Side-chain replacements in a minibinder against the IML1 DEP domain

The target is the DEP domain of vacuolar membrane-associated protein IML1 from Yarrowia lipolytica.

Target sequence: PKGGIRFFDRRWHWKSYPHCFIGQDFVEWLIDNYSDIDTPDEAVAYGNELMKKDFFVHVEDRHAFLDGHYFYQLKS

Starting binder sequence: ESVVVELARRAMEVFAAAPDSTISKIYFFLVLEGLWYFLDPRDPSSRGLRRAIRRSLALALRYRREGRPMRELARAAIPELDAAVDEYVRLNQ

Predicted complex (target, then binder):
């Protein structure tokens, strides 16, 4: 579907964290766009699976994937 | 700019290897959505890749509505995306 997840640059404590997305936004995006993901708990499970595969990281490397106001960054 | 290329290439590789995997699909579309916002629409060197991303997302929506398998989407979209990434690299050297 056409719904998009928002990306932005974050600056904090002398550091720039380019290309961030918010955990809560990702959860909403998954539920909206994947018919086999119906609840926030299912979306969080997928988010953590993606992090296990090293596809994105928490910007300060302090949290797993959580449904909340947490910032994550695509990882190359 | 190298981050753009690395993300795009990895996402295409992951999707091509397992196009029906939910994890592979999520990563592929997350990267396409992210690159759409990362690439400056005013920069002529970004225009081709942005266009390829938009077309791939639109094609994905159509395939979902028609019930077509994601392996067909991968075969249809990845060559255009790959060519667009290669051109992006040439324009940014």
């Amino acid at each position: 579907p056409k719904g998009g997840i928002r990306f932005f640059d974050r600056r904090w404590h002398w550091k720039s964290y380019p290309h961030c997305f918010i955990g809560q936004d990702f959860v909403e995006w998954l539920i909206d766009n994947y018919s086999d993901i119906d609840t926030p708990d299912e979306a969080v499970a997928y988010g953590n699976e993606l992090m296990k595969k090293d596809f994105f990281v928490h910007v300060e490397d302090r949290h797993a994937f959580l449904d909340g106001h947490y910032f994550y960054q695509l990882k190359s | 700019e190298s981050v753009v290329v690395e993300l795009a290439r990895r996402a295409m590789e992951v999707f091509a290897a397992a196009p029906d995997s939910t994890i592979s699909k999520i990563y592929f579309f997350l990267v396409l959505e992210g690159l759409w916002y990362f690439l400056d629409p005013r920069d002529p060197s970004s225009r081709g890749l942005r266009r390829a991303i938009r077309r791939s997302l639109a094609l994905a929506l159509r395939y979902r509505r028609e019930g077509r398998p994601m392996r067909e989407l991968a075969r249809a979209a990845i060559p255009e995306l790959d060519a667009a990434v290669d051109e992006y690299v040439r324009l940014n050297q």

All structures and binding effects here are computed, and only experiments could confirm them.

Binder Leu30, on helix 2, nestles among target Ile5, Phe7, Phe21, Phe26, Trp29, Phe56 and Leu74. What does the replacement L30I do? The variant ranks lower than the starting design, which remains the baseline. Isoleucine keeps most of these neighbors but loses target Phe21, and binder Thr22 loses its hydrogen bond to target Asp36. Branching nearer the backbone probably fits this hydrophobic pocket less well.

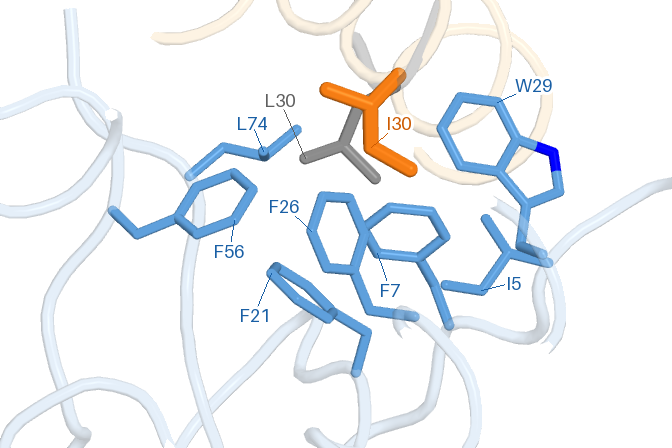
L30I is shown among target Phe7, Phe21, Phe26 and Trp29, with the old side chain gray, the new one orange and target residues blue. In every panel, a dashed line is a polar contact in that particular model; a bond that most other predictions lack is treated as absent in the text.

On helix 1, binder Arg10 hydrogen-bonds to the backbone of target Lys53 and Asp54 and rests against Phe55. How does R10I compare? It is predicted to weaken binding. Isoleucine only grazes target Ser76, and likely lacks both the reach and the hydrogen-bond donors to stand in for arginine.

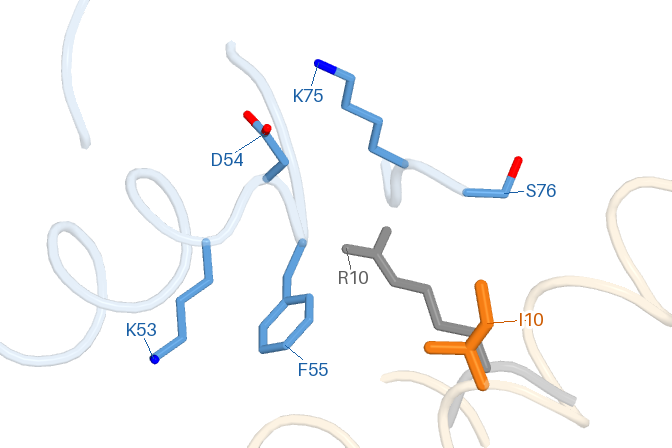
R10I is shown with target Lys53, Asp54, Phe55 and Ser76.

Binder Phe38, on helix 2, touches target His19 and Leu74. What happens when F38E puts a charge there? The ranking hardly moves, and the baseline stays. Glutamate keeps the His19 contact, loses Leu74 and sits near the like charge of target Asp9, which suggests that the ring contributes little.

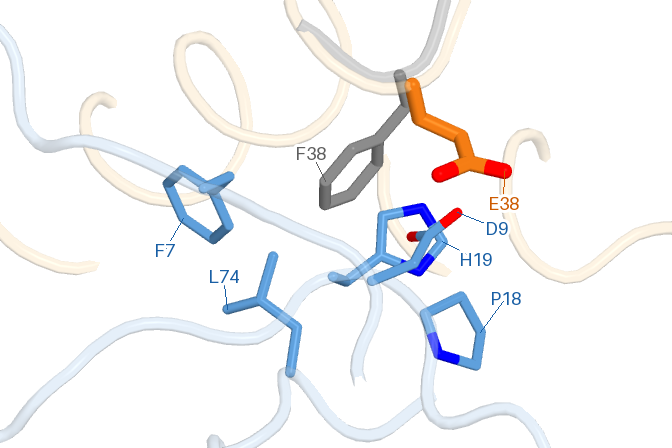
F38E appears beside target Asp9, His19 and Leu74.

And if F38S trades that same ring, against target His19 and Leu74, for a small polar group? This variant ranks about level with the baseline and is not kept. Serine hydrogen-bonds to target His19, and the position seems to accept quite different chemistries.

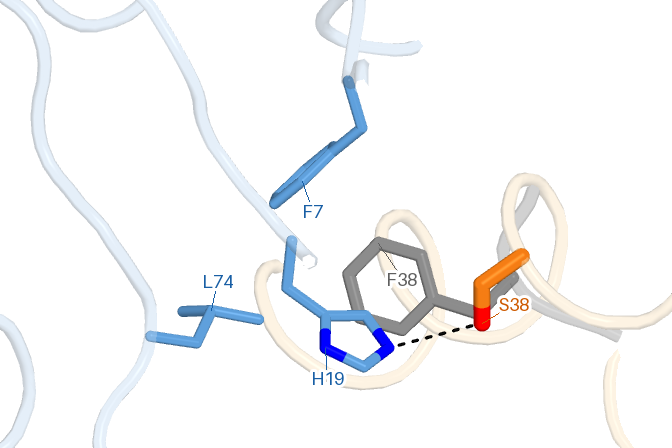
F38S appears with target Phe7, His19 and Leu74.

Binder Leu7 touches target Leu74 and Ser76, while binder Thr22 meets target Asp36 and Tyr46. Binder Ile26 lies against target Phe26, Leu30, Tyr34, Tyr46 and Leu50, a helical turn from the binder's own Leu30 in its aromatic pocket. What comes of L7V+T22F+I26Y+L30F? The variant ranks far lower, and the model cannot place it reliably on the target. The added rings may overcrowd a closely fitted surface, but no single replacement can be blamed.

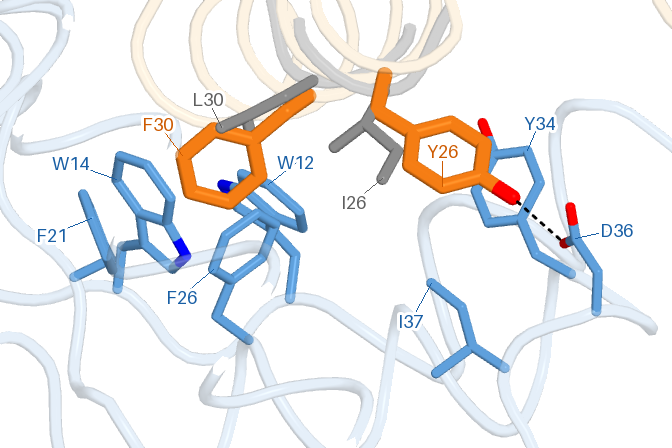
L30F and I26Y are drawn with target Phe21, Phe26, Tyr34 and Asp36.

Binder Glu33, on helix 2, touches target Ile5. Where does E33S land? It outperforms the baseline in silico by a wide margin and takes its place. Serine hydrogen-bonds to the backbone of target Ile5 and fits against Gly4, Ile5 and Phe7. Nearby, binder Trp36 and Leu57 now reach target Pro1, and binder Tyr37 meets target Arg6. A small hydroxyl side chain probably lets the target's N-terminal loop settle closer while securing its backbone.

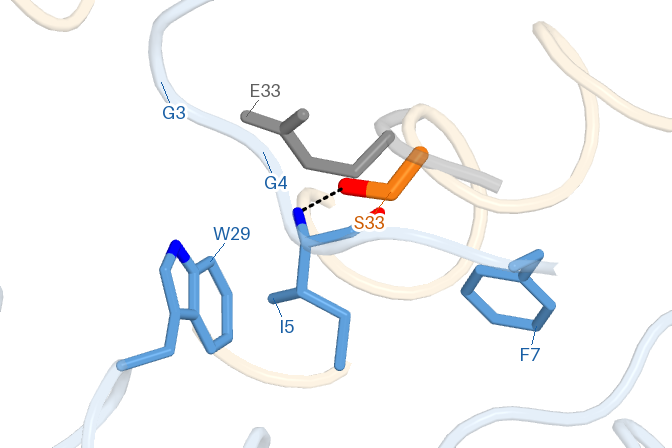
E33S is shown with target Gly4, Ile5 and Phe7.

Binder Glu6 hydrogen-bonds to target Ser76, binder Lys25 brushes target Tyr34, and binder Phe38 touches target His19, while binder Leu35 has no lasting partner on the target. What about E6R+K25R+L35A+F38A? The variant ranks slightly higher, and the whole set enters the baseline. Binder Arg25 now lies against target Tyr34, whereas the binder's Arg6 and Ala38 only skim the old partners and its Ala35 stays out of contact. Arginine against an aromatic ring could explain the gain, though no variant tests it alone.

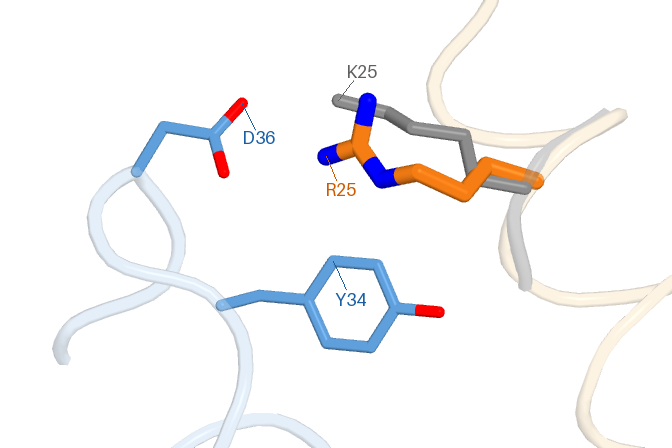
K25R is shown beside target Tyr34 and Asp36.

On helix 3, binder Leu57 covers target Pro1 and Gly4. Does L57S change the prediction? Hardly at all, so leucine stays. Serine retains Pro1 and gives up Gly4, while binder Ile53 also comes to touch target Pro1, perhaps offsetting the loss.

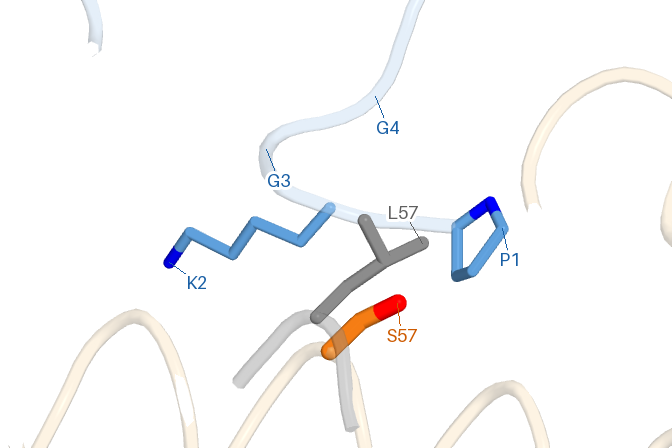
L57S appears with target Pro1, Lys2, Gly3 and Gly4.

What if L57F instead replaces that leucine over target Pro1 and Gly4 with a ring? It is predicted to strengthen binding slightly and is carried forward. Phenylalanine spans target Pro1, Gly3 and Gly4, and elsewhere binder Ile26 reaches target Trp29 and binder Tyr27 reaches target Leu50. A flat ring plausibly suits the exposed backbone of glycines, although the tolerance of serine suggests a minor contact.

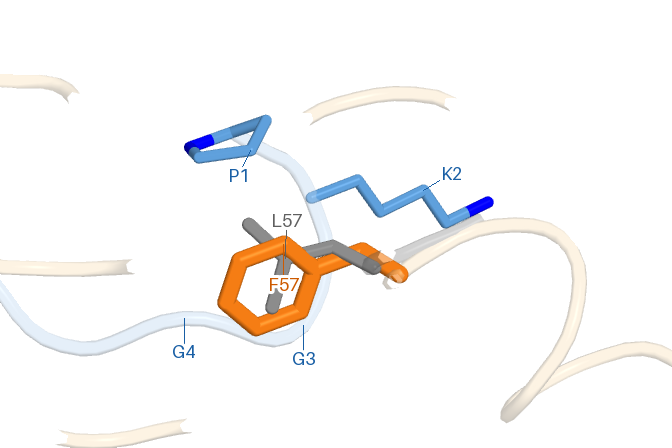
L57F appears with target Pro1, Lys2, Gly3 and Gly4.

Binder Ile26 now sits among target Phe26, Trp29, Leu30, Tyr34, Tyr46 and Leu50. How does I26K fare? By the model, this variant is less likely to bind. Lysine forms a salt bridge with target Asp36 and touches target Leu30, Tyr34 and Ile37, but leaves the rest of the pocket. The charge pair apparently cannot repay the lost hydrophobic burial.

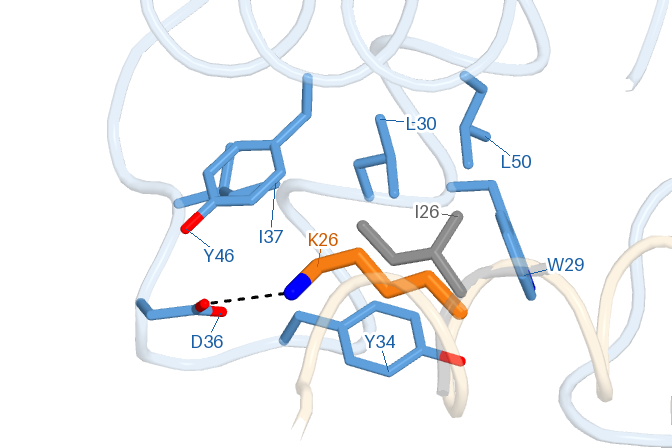
I26K is drawn among target Leu30, Tyr34, Asp36 and Ile37.

A turn earlier on helix 2, binder Thr22 hydrogen-bonds to target Asp36 and leans on Tyr46. What does T22F do on its own? It underperforms in silico. The ring touches both target residues but cannot supply the hydrogen bond, so a small polar group probably suits this spot beside a carboxylate better.

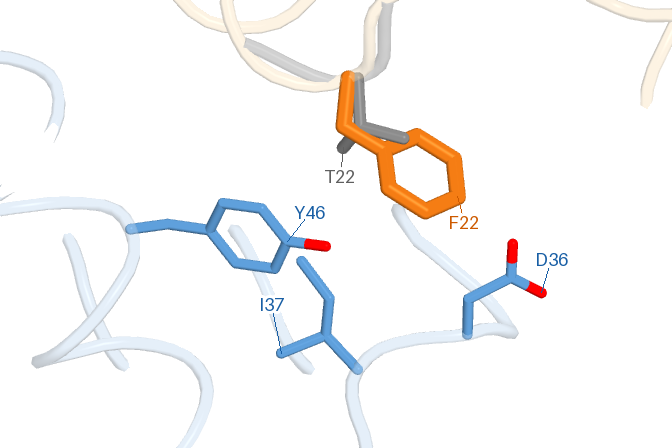
T22F is drawn with target Asp36, Ile37 and Tyr46.

Binder Ile23 contacts target Tyr46, Glu49, Leu50 and Lys53, and the backbone of binder Gly34 hydrogen-bonds to target His19. Binder Trp36 meets target Pro1, and binder Tyr37 meets target Arg6 and Phe7. How does I23L+G34S+W36Y+Y37F rank? It comes out about even, leaving the baseline as it is. The binder's Leu23, Tyr36 and Phe37 keep the same partners, while its Ser34 exchanges the His19 bond for contact with target Phe7. These conservative replacements seem to preserve most of the fit.

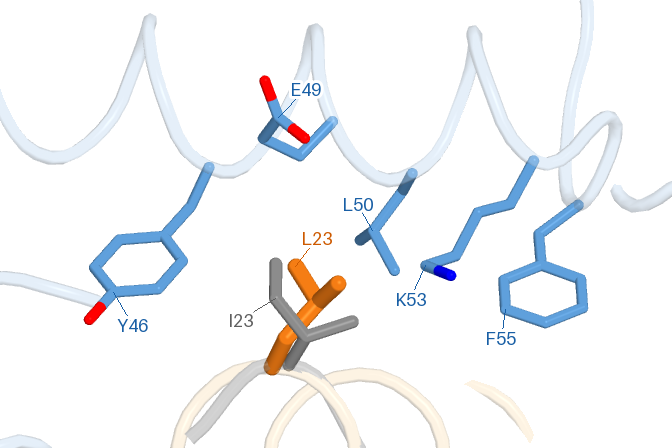
I23L is shown with target Tyr46, Glu49, Leu50 and Lys53.

Binder Arg64 hydrogen-bonds to the backbone of target Asp32 and touches Asn33, and binder Gly34 has its bond to target His19. Binder Leu61 only brushes target Lys2, and binder Glu72, on helix 4, makes no regular contact. What follows from G34A+L61K+R64G+E72D? Predicted binding is essentially unchanged, and the set is not kept. Binder Ala34 touches target Phe7, and the other new residues have no stable hold on the target. The arginine's contacts therefore look dispensable, at least in this combination.

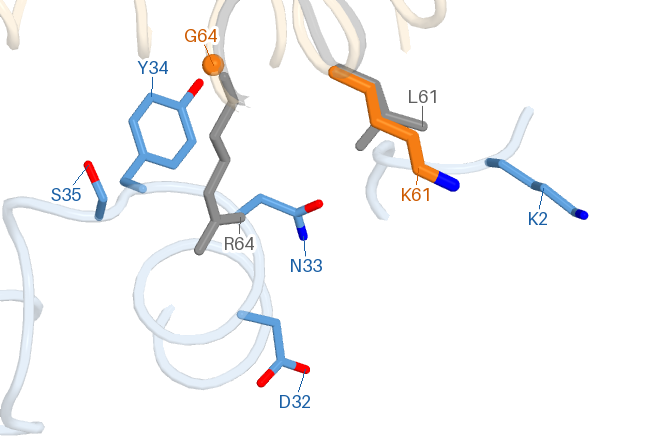
R64G and L61K are shown with target Lys2, Asp32 and Asn33.

Binder Phe57 lies across target Pro1, Gly3 and Gly4. What does adding a hydroxyl through F57Y do? The variant ranks alongside the baseline, which keeps phenylalanine. Tyrosine makes the same contacts, suggesting that the ring does the work in both.

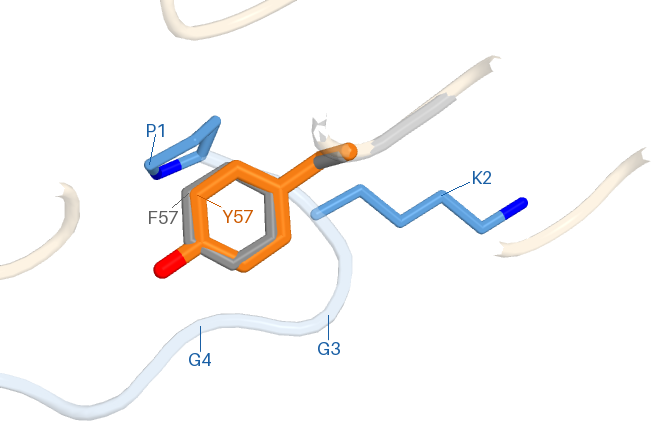
F57Y appears beside target Pro1, Gly3 and Gly4.

With binder Arg64 engaging target Asp32 and Asn33, what is the effect of R64Y? There is no appreciable shift in rank, and arginine stays. Tyrosine leaves both partners and rests against target Ser35, another sign that little depends on this side chain.

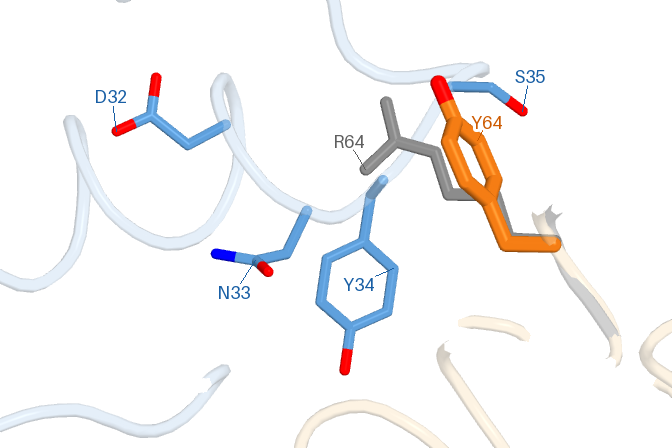
R64Y appears with target Asp32, Asn33 and Ser35.

Binder Ser33 hydrogen-bonds to the backbone of target Ile5 and touches both Ile5 and Phe7. Where does S33W fall? It ranks lower than the baseline. Tryptophan spreads over target Pro1, Gly4, Ile5, Phe7 and Trp29, yet the backbone hydrogen bond disappears, as does the bond from binder Thr22 to target Asp36. Together with the result for glutamate, this suggests that a compact, bonded fit matters more here than broad contact.

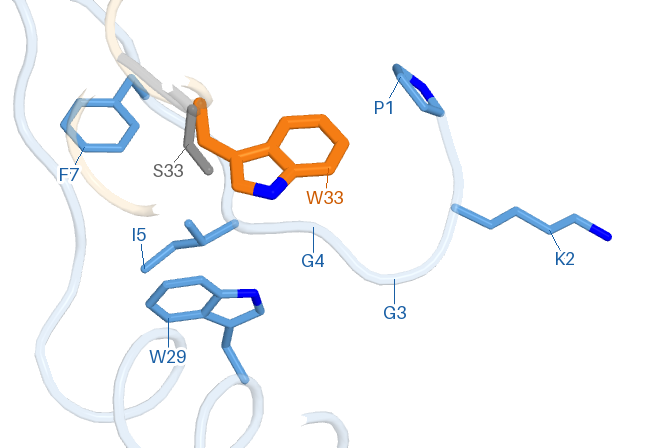
S33W is drawn among target Pro1, Gly4, Ile5, Phe7 and Trp29.

Binder Tyr27, on helix 2, rests on target Leu50 and Phe55. What happens when Y27F removes its hydroxyl? The model finds the variant about as likely to bind, and tyrosine is retained. Phenylalanine holds on to target Phe55 while losing Leu50, so neither the hydroxyl nor the Leu50 contact appears essential.

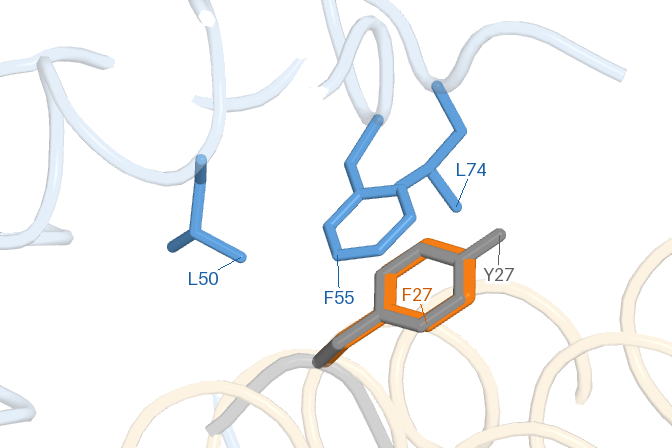
Y27F is drawn with target Leu50, Phe55 and Leu74.

What if I26G removes the binder side chain lodged among target Phe26, Trp29, Leu30, Tyr34, Tyr46 and Leu50? Binding is predicted to weaken. The glycine backbone hydrogen-bonds to target Tyr34 and Tyr46, but the nonpolar contacts vanish, and binder Thr22 loses target Asp36. As with lysine, new polar interactions seem a poor exchange for a filled pocket, and glycine may also loosen the helix.

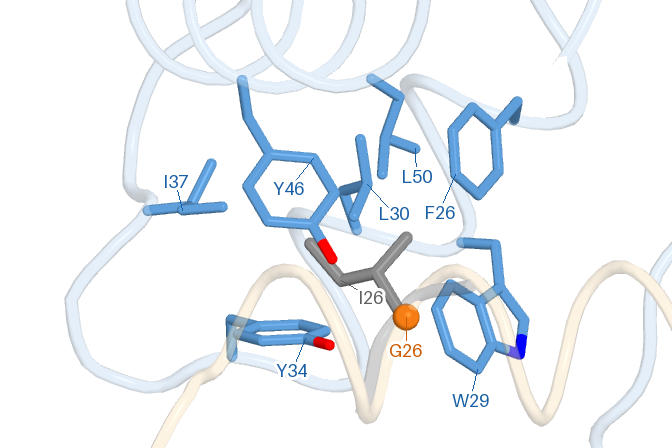
I26G is shown among target Phe26, Trp29, Tyr34, Tyr46 and Leu50.

In the baseline, binder Ile23 lies along the target helix from Tyr46 to Lys53, binder Gly34 and Arg64 bond to target His19 and Asp32 respectively, and binder Glu72 has no settled contact. How does I23L+G34A+R64A+E72D compare? It ranks much the same and is not adopted. Binder Leu23 keeps the isoleucine's partners, binder Ala34 touches target Phe7, and binder Ala64 and Asp72 do not engage the target. This agrees with the tolerance these positions show in other combinations.

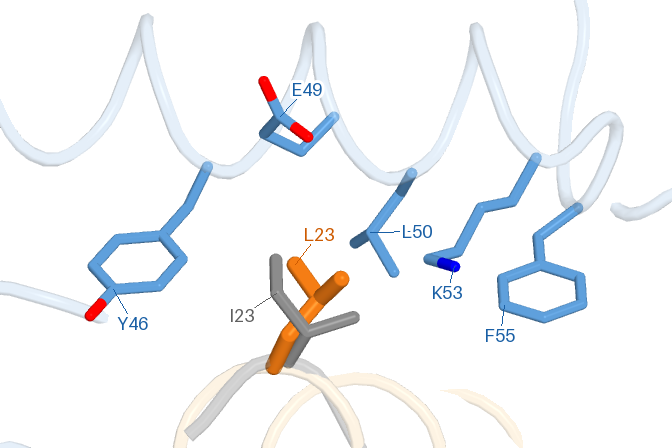
I23L appears beside target Tyr46, Glu49, Leu50 and Lys53.

The best design overall carries E6R+K25R+E33S+L35A+F38A+L57F. It ranks far higher than the start, with E33S providing the largest step, and its interface is predicted with confidence.

Final binder sequence: ESVVVRLARRAMEVFAAAPDSTISRIYFFLVLSGAWYALDPRDPSSRGLRRAIRRSFALALRYRREGRPMRELARAAIPELDAAVDEYVRLNQ

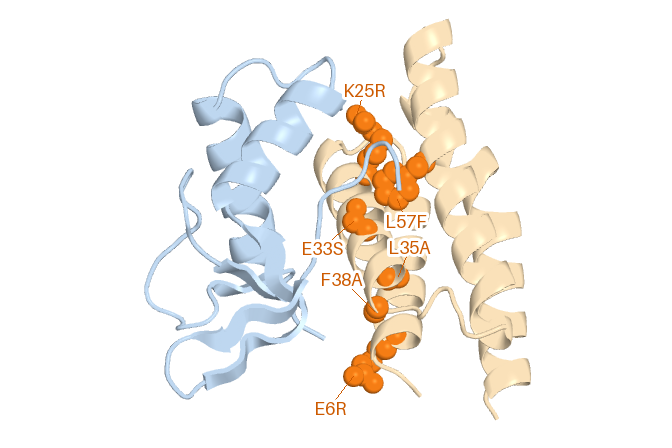
The whole final complex is shown with the target pale blue, the binder pale orange and the side chains that differ from the start as orange spheres.

What, then, does this target want from a binder? The predictions favor an interface carried by helix 2, with Ile26 and Leu30 filling the hydrophobic surface around target Phe21, Phe26, Trp29 and Tyr46. Small hydroxyl side chains flank that core, with binder Thr22 bonding to target Asp36 and binder Ser33 to the backbone of target Ile5. Arginine is favored over isoleucine at binder position 10, although it is not among the final design's modelled contacts. A ring at binder position 57, over the target's N-terminal glycines, adds a slight predicted benefit.

Binder positions 38 and 64 accept varied side chains, position 27 accepts phenylalanine, and positions 23, 34, 36 and 37 tolerate conservative replacements in the combinations tried. The predictions disfavor lysine or glycine at binder position 26, isoleucine at 30, bulky rings at 22 or 33, and the combination that brings several new rings into the core at once.